Designing a minibinder for a Paenibacillus HPt domain-containing protein

Target sequence: MMDAHIPVLDEETISGIRELDGDGESELLRTLLNMFTSDTPLRIEALQKAIDNKDLAESAGVAHSLRSGSLGIGAQVLASVCAGIELHARQDNLAAAAALLPDVSAAYKEACSQLLSLL

Starting binder: DDAERLIRLAKLAGRIIDWLVDVFEEITDDDDDDDDEAEELLELAFFMIERYIKVVKKYRAENR

This is the structural model for those sequences.
């Protein structure tokens, strides 16, 4: 269940993307969403694999990359979960990082659903 | 405040560019890289920078 304490999408980020789009047909937002949906599932798989392999550096690196993409499109719940995984990996706590993997998948799916509703 | 708005948009553009750089690094680390994908990322970065410049120019015209 997604955390109801914060919105799935960062309204400030979405507003900024729309402002950069201007009067277009959401060209920037569509392009960022296409990139997000192409890249993020591959990185989630890589993250799970790195954690399963107990590779601390790779786990932190992939989590960092996932957070970066999430912040770029405004997926703030996903960004928050990925930041937690990155921190746990850097603290040598892969058990805690692994415990958050289901939240990564859930947050990604909800972010996609809400982003698509804006198009 | 329009100045605060421009700073906010610059920070957003920076976050998106950081994301594009991360994707670009993944492509260049793969020996089987696809030049078309790298070109598409560069075109997106250029498009976003041009959009931001347009916003800045409009701001300057409105505040002369």
């Amino acid at each position: 269940m997604m955390d109801a304490h914060i919105p799935v999408l960062d309204e400030e980020t979405i507003s900024g993307i729309r402002e950069l789009d201007g009067d277009g047909e959401s060209e920037l937002l569509r392009t960022l969403l296409n990139m997000f949906t192409s890249d993020t599932p591959l990185r989630i798989e890589a993250l799970q694999k790195a954690i399963d392999n107990k590779d601390l550096a790779e786990s932190a690196g992939v989590a960092h990359s996932l957070r970066s993409g999430s912040l770029g499109i405004g997926a703030q719940v996903l960004a928050s979960v990925c930041a937690g995984i990155e921190l746990h990996a850097r603290q040598d706590n892969l058990a805690a990082a692994a415990a958050l993997l289901p939240d990564v998948s859930a947050a990604y799916k909800e972010a996609c659903s809400q982003l698509l509703s804006l198009l | 405040d329009d100045a605060e708005r421009l700073i906010r948009l610059a920070k957003l553009a920076g976050r998106i560019i950081d994301w594009l750089v991360d994707v670009f690094e993944e492509i260049t680390d793969d020996d089987d890289d696809d030049d078309d994908e790298a070109e598409e990322l560069l075109e997106l970065a250029f498009f976003m920078i041009e959009r931001y410049i347009k916003v800045v120019k409009k701001y300057r015209a409105e505040n002369r």

All structures and binding effects here are computed estimates that only experiments could confirm.

Variant 1. Problem: Does changing the binder's leucine 20 to valine and glutamate 26 to arginine match or beat the starting design? Solution: It beats it in predicted binding, and becomes the running best. Glu26 paired with target Arg43 but sat near the like-charged Asp39. Arg26 reverses that arrangement, bridging to Asp39 while lying against Arg43, and it joins binder Asp22 in hydrogen bonding to target Ser65. Val20 keeps leucine's contact with target Met35. The richer polar network may explain the gain, though neither replacement is tested alone.

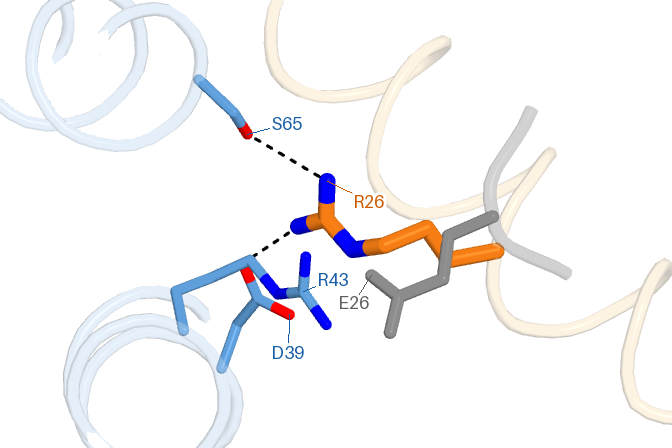
Glutamate 26 to arginine beside target Asp39, Arg43 and Ser65, with the old side chain gray, the new one orange and target residues blue. Here and below, any dashes link polar atoms that lie close in one sampled model; the text goes by what most predictions agree on, which may be fewer bonds.

Variant 2. Problem: Are arginine 15 to histidine, glutamate 39 to arginine and glutamate 62 to alanine together beneficial, detrimental or neutral? Solution: About neutral in the prediction, so the running best stays. On the first helix, position 15 trades a hydrogen bond to target Thr13 for contact with Leu71, perhaps an even exchange. Binder positions 39 and 62, on the second helix, stay clear of the target.

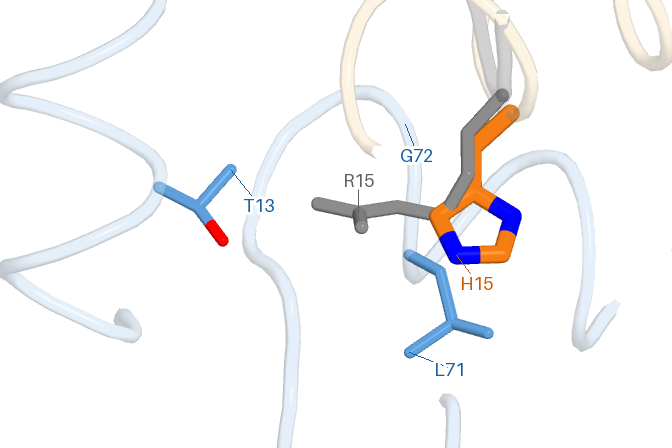
Arginine 15 to histidine, with target Thr13, Leu71 and Gly72.

Variant 3. Problem: Do arginine 15 to histidine, valine 23 to leucine and lysine 57 to arginine give tighter, looser or the same binding? Solution: Looser, as modelled. His15 makes the same trade as before, and position 57 is off the interface. Val23 touched target Met35 and Asp39, but Leu23 keeps only Asp39. Binder Val20 also loses Met35, and Arg26 loses target Ser65, suggesting that the longer leucine unsettles its neighbours.

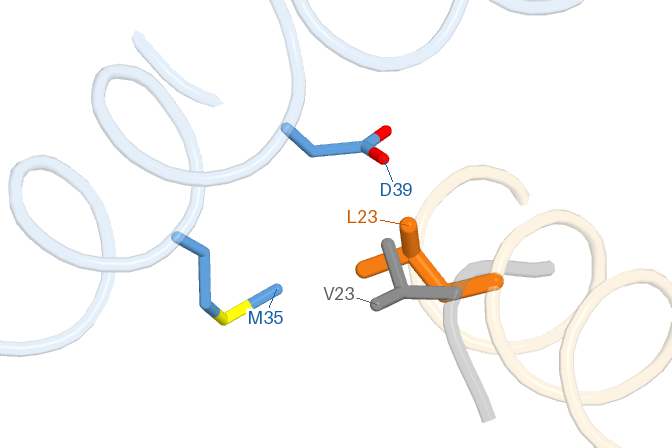
Valine 23 to leucine, with target Met35 and Asp39.

Variant 4. Problem: What is the verdict on alanine 3 to valine, alanine 10 to isoleucine and aspartate 18 to glutamate? Solution: Very favourable: predicted binding improves greatly, and this becomes the running best. None of these first-helix positions engages the target, before or after. Elsewhere, binder Leu12 gains contact with target Thr13, Ala13 with target Leu20, and Arg15 with target Leu71, while Arg5 no longer rests against target Glu19. The helix may sit better, but the contacts do not show why.

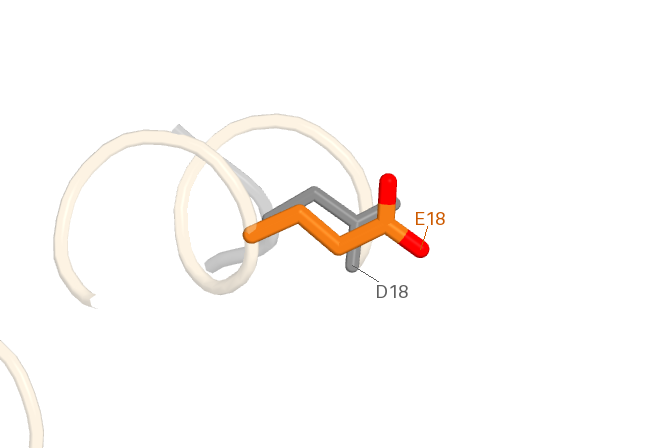
Aspartate 18 to glutamate, with no target residue near enough to draw.

Variant 5. Problem: Do tryptophan 19 to leucine, phenylalanine 47 to histidine and methionine 48 to lysine keep up with the running best? Solution: No, the prediction falls far short and gives no reliable binding position. Trp19 spanned target Leu32, Met35, Phe36, Gly69, Gly72 and Ile73, while Phe47 and Met48 covered target Leu28. A smaller residue at 19 and polar ones at 47 and 48 probably suit these nonpolar surfaces poorly.

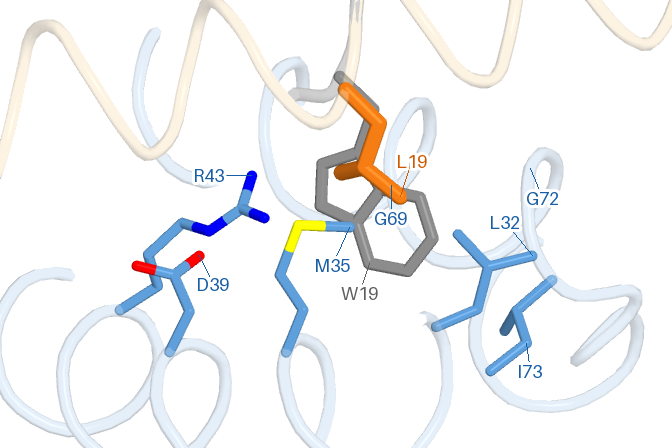
Tryptophan 19 to leucine, with target residues including Leu32, Met35 and Ile73.

Variant 6. Problem: Which label fits arginine 15 to histidine with arginine 64 to glutamine: beneficial, detrimental or neutral? Solution: Detrimental to predicted binding. In the current running best, Arg15 lies along target Leu71 and Gly72, and His15 holds neither. Position 64, at the binder's end, makes no contact. Histidine was tolerated in variant 2, so arginine's reach may matter more now.

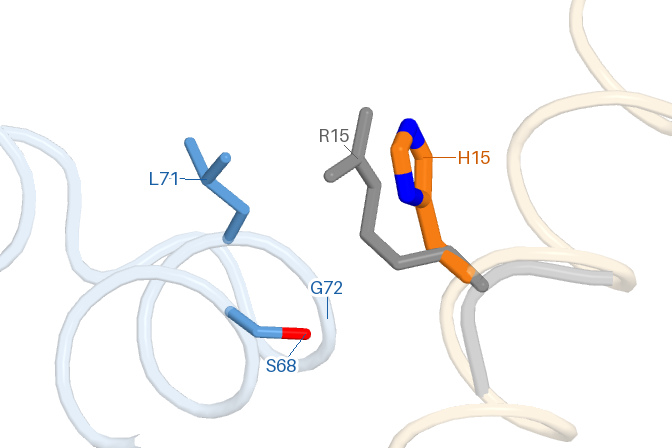
Arginine 15 to histidine, with target Ser68, Leu71 and Gly72.

Variant 7. Problem: Is binding tighter, looser or unchanged after arginine 5 to lysine, alanine 13 to glycine and leucine 44 to glutamine? Solution: It is predicted to be much looser. Lys5 drops the salt bridge to target Glu19, and Gly13 lacks the methyl group that met target Leu20. Gln44 adds a hydrogen bond to target Thr31 but gives up Met35. New contacts along the second helix apparently cannot compensate.

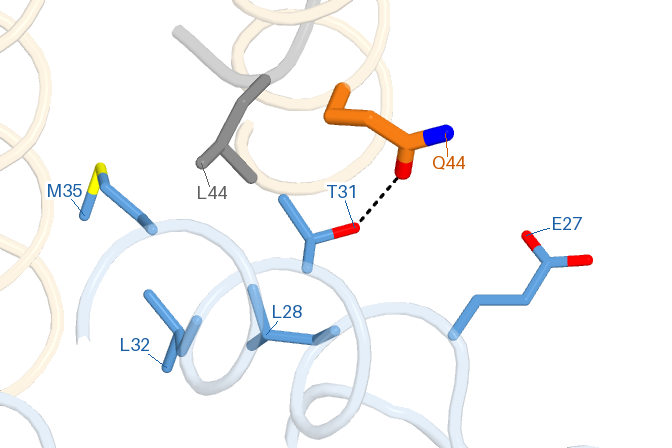
Leucine 44 to glutamine, with target residues including Thr31 and Met35.

Variant 8. Problem: How do valine 20 to alanine and arginine 51 to alanine fare? Solution: Very unfavourably, with much weaker computed binding. The alanines still touch target Met35 and Leu20 respectively, but offer less surface. Ala51 also cannot make arginine's hydrogen bond to the backbone of target Leu20, a plausible part of the cost.

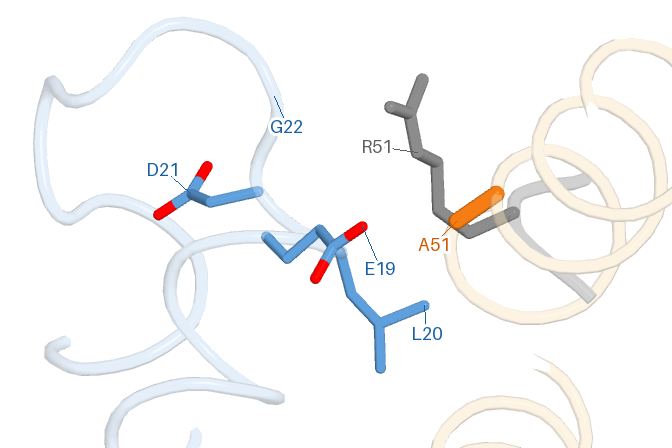
Arginine 51 to alanine, with target Glu19, Leu20, Asp21 and Gly22.

Variant 9. Problem: Do isoleucine 16 to alanine and arginine 26 to leucine reach the standard of the running best? Solution: No, they are predicted to miss it by far. Ala16 lets go of target Leu32 and Gly72. Leu26 still meets target Arg43 but cannot bond to Asp39 or Ser65. Binder Leu12 and Ala13 also leave target Leu20, and new hydrogen bonds elsewhere seem insufficient to offset these losses.

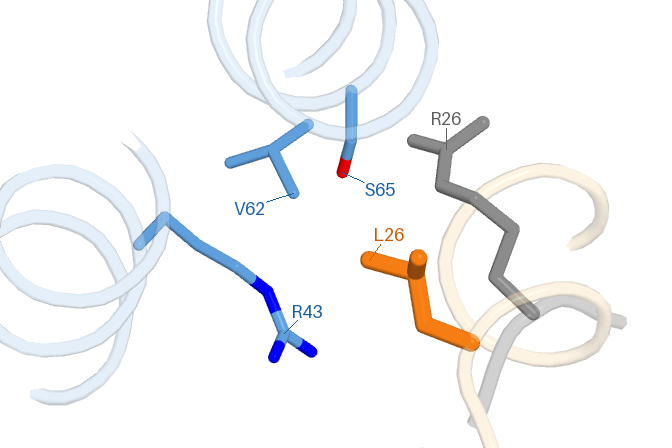
Arginine 26 to leucine, with the old binder laid onto the new pose, beside target Arg43, Val62 and Ser65.

Variant 10. Problem: Is the combination of alanine 13 to methionine, tryptophan 19 to glutamine and valine 20 to isoleucine beneficial, detrimental or neutral? Solution: Strongly detrimental, by prediction. Of tryptophan's broad footprint, Gln19 retains only target Met35 and Gly69, probably leaving the nonpolar patch underfilled. Larger side chains add no contact either: Met13 only grazes target Leu20, and Ile20 loses Met35.

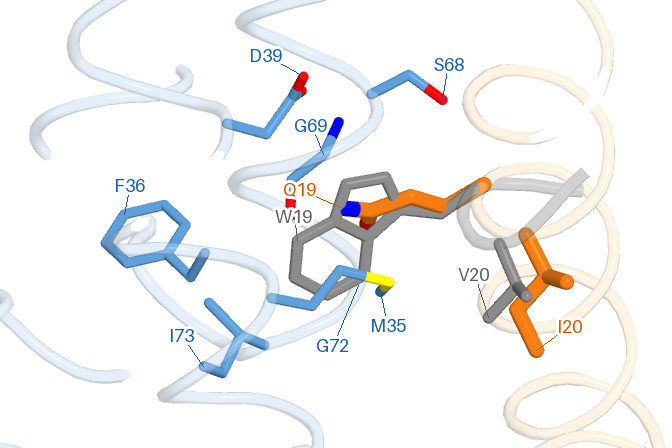
Tryptophan 19 to glutamine and valine 20 to isoleucine, with target residues including Met35, Phe36 and Gly69.

Variant 11. Problem: Do tryptophan 19 to threonine, arginine 26 to asparagine and leucine 44 to tyrosine tighten, loosen or preserve binding? Solution: They loosen predicted binding sharply, leaving the binder's placement uncertain. Threonine is probably too small for tryptophan's site, asparagine cannot form the salt bridge to target Asp39, and tyrosine may crowd target Thr31 and Met35.

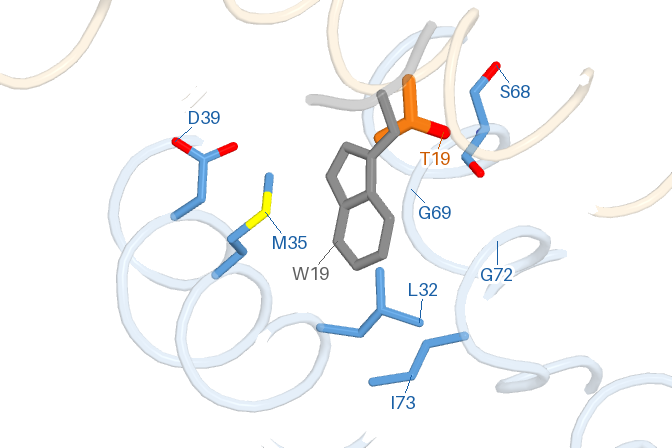
Tryptophan 19 to threonine, with target residues including Leu32, Met35 and Gly72.

Variant 12. Problem: What is the verdict on arginine 26 to lysine, leucine 44 to isoleucine and arginine 51 to tyrosine? Solution: Very unfavourable in the model. Lys26 keeps the charge yet loses target Asp39 and Ser65, merely brushing Arg43, which now pairs with binder Asp22. Arginine's forked tip may be better at joining several partners. Ile44 loses target Met35, and Tyr51 moves its backbone hydrogen bond from target Leu20 to Glu19.

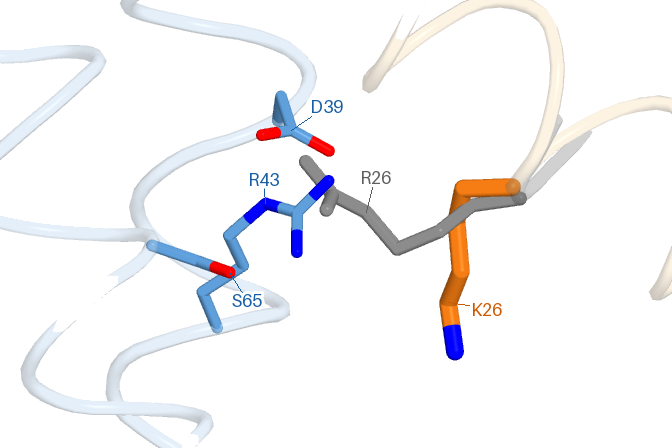
Arginine 26 to lysine, with target Asp39, Arg43 and Ser65.

Variant 13. Problem: Do arginine 8 to glutamate, leucine 9 to glutamine and aspartate 22 to methionine equal the running best? Solution: No, the modelled result is far worse, with no dependable arrangement of the complex. Glu8 would face target Glu12 with a like charge where there was a salt bridge. Gln9 brings polarity to leucine's seat on target Gly16, Glu19 and Leu20, and Met22 cannot reproduce the hydrogen bond to target Ser65.

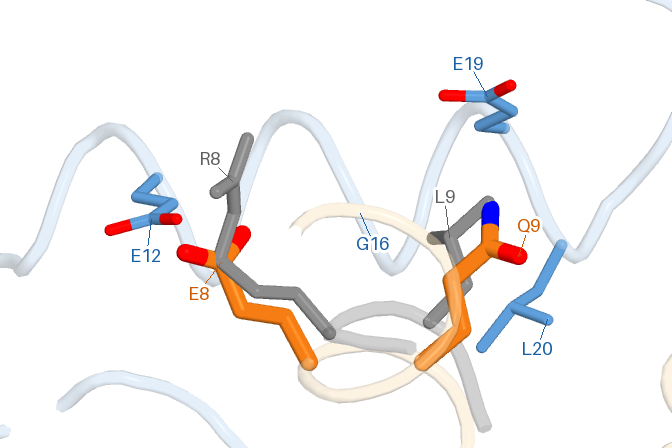
Leucine 9 to glutamine and arginine 8 to glutamate, laid onto the earlier design's pose, with target Glu12, Gly16, Glu19 and Leu20.

Variant 14. Problem: Should arginine 8 to lysine with arginine 51 to tyrosine be called beneficial, detrimental or neutral? Solution: Highly detrimental to computed binding. Lys8 preserves the salt bridge to target Glu12, so suspicion falls on Tyr51, which touches target Leu20 and Leu28 but makes no backbone hydrogen bond. Binder Leu12 and Ala13 also slip off target Thr13 and Leu20, respectively.

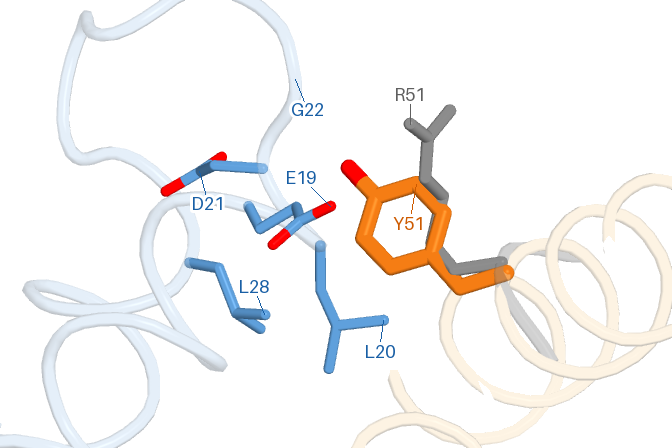
Arginine 51 to tyrosine, with target residues including Leu20 and Leu28.

Variant 15. Problem: Tighter, looser or the same for arginine 15 to histidine, valine 23 to tyrosine and aspartate 29 to asparagine? Solution: Much looser, the model predicts. His15 again loses target Leu71 and Gly72, and position 29 stays out of contact. Tyr23 keeps target Met35 and Asp39, but its bulk may displace binder Trp19, which leaves target Leu32 and hydrogen bonds to Asp39.

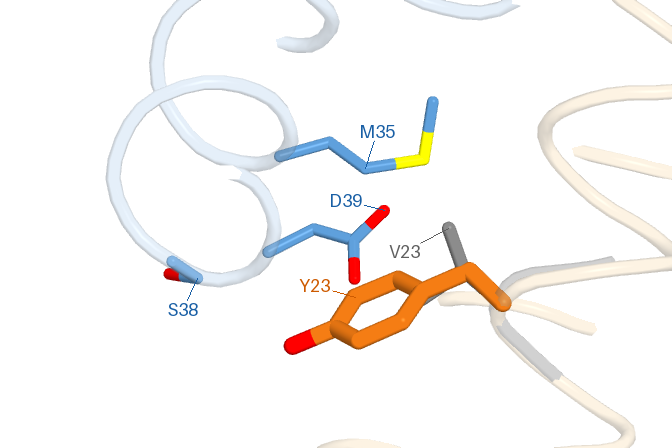
Valine 23 to tyrosine, with target Met35, Ser38 and Asp39.

Variant 16. Problem: What comes of leucine 41 to tryptophan, methionine 48 to glutamate and arginine 51 to tyrosine? Solution: Predicted binding weakens greatly. Trp41 extends leucine's contact with target Met35 to Thr31 and Ser38. However, Glu48 abandons target Leu28 and sits near the like-charged Asp21, while Tyr51 disengages and binder Arg15 loses target Leu71 and Gly72. These losses could mask any benefit from the larger ring.

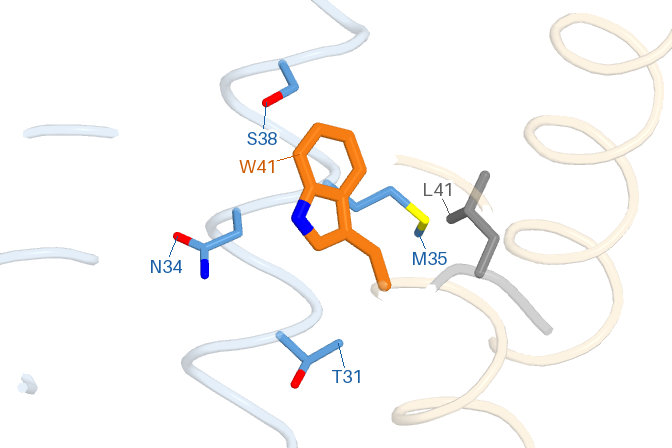
Leucine 41 to tryptophan, with target Thr31, Asn34, Met35 and Ser38.

Variant 17. Problem: Do arginine 15 to lysine and phenylalanine 47 to glutamate bind at least as well as the running best? Solution: No, they fall short in the prediction. Lys15 loses target Gly72 and only skims Leu71, suggesting that charge alone is not enough here. Glu47 gives up the ring's contact with target Leu28, a poor partner for an acid.

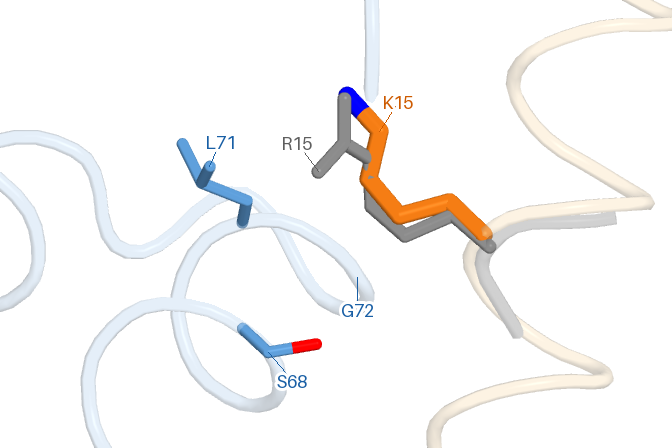
Arginine 15 to lysine, with target Ser68, Leu71 and Gly72.

Variant 18. Problem: Are arginine 8 to tyrosine, isoleucine 16 to glutamate and methionine 48 to glutamate beneficial, detrimental or neutral? Solution: Severely detrimental, as computed, and no trustworthy pose emerges. Tyr8 has no charge to pair with target Glu12. The glutamates would put acids against target Leu32 and Leu28, where shedding water is probably costly.

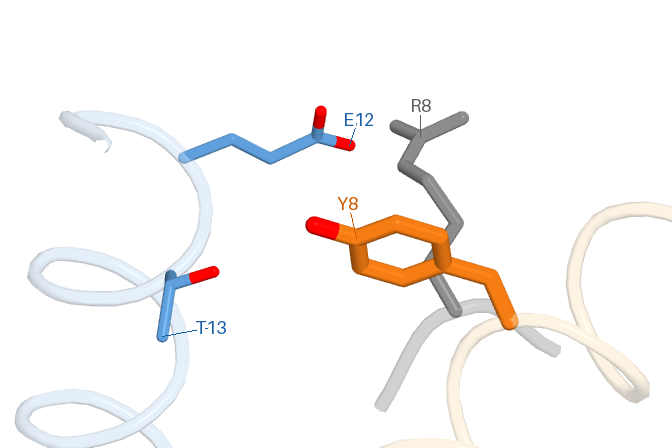
Arginine 8 to tyrosine, laid onto the earlier design's pose, with target Glu12 and Thr13.

Variant 19. Problem: Do arginine 5 to lysine, leucine 9 to tyrosine and arginine 51 to leucine make binding tighter, looser or no different? Solution: Far looser, by prediction. Lys5 again loses the salt bridge to target Glu19. Tyr9 hydrogen bonds to that glutamate but leaves target Gly16, and Leu51 exchanges target Leu20 and its backbone bond for Leu28. Binder Leu12, Ala13 and Arg15 each lose a contact too, suggesting a shifted first helix.

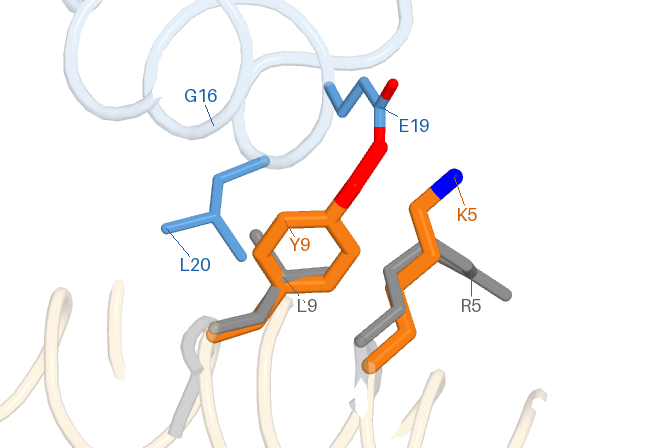
Leucine 9 to tyrosine and arginine 5 to lysine, with target Gly16, Glu19 and Leu20.

The overall best is variant 4, predicted to bind far better than the start. It carries leucine 20 to valine, glutamate 26 to arginine, alanine 3 to valine, alanine 10 to isoleucine and aspartate 18 to glutamate.

Final binder: DDVERLIRLIKLAGRIIEWVVDVFERITDDDDDDDDEAEELLELAFFMIERYIKVVKKYRAENR

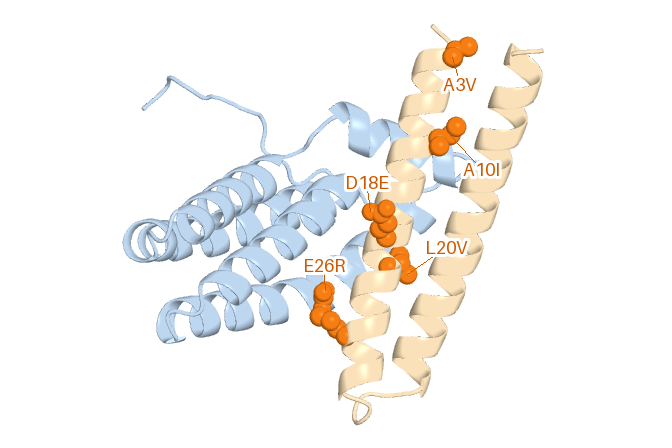
The final complex, with the target pale blue, the binder pale orange and side chains that differ from the start as orange spheres.

Because replacements always come in groups, preferences at single positions are inferences. The predictions favour a nonpolar core, with binder Trp19 spread over the target patch around Leu32, Met35, Phe36 and Gly72, and Ile16 beside it. Compact valines at 20 and 23, with Leu41 and Leu44, surround target Met35. Binder Leu9, Leu12 and Ala13 cover target Leu20, while Phe47 and Met48 cover target Leu28.

Around this core, the predictions favour binder arginines: at 5 and 8 for target Glu19 and Glu12, at 15 along Leu71 and Gly72, at 26 for Asp39 and Ser65, and at 51 for the Leu20 backbone. Binder Asp22 also bonds to target Ser65. Positions outside the interface, such as 3, 10 and 18, can matter too. The predictions argue against shrinking Trp19 or Ile16, enlarging Val23, putting charges on the nonpolar contacts, and assuming that lysine can stand in for arginine.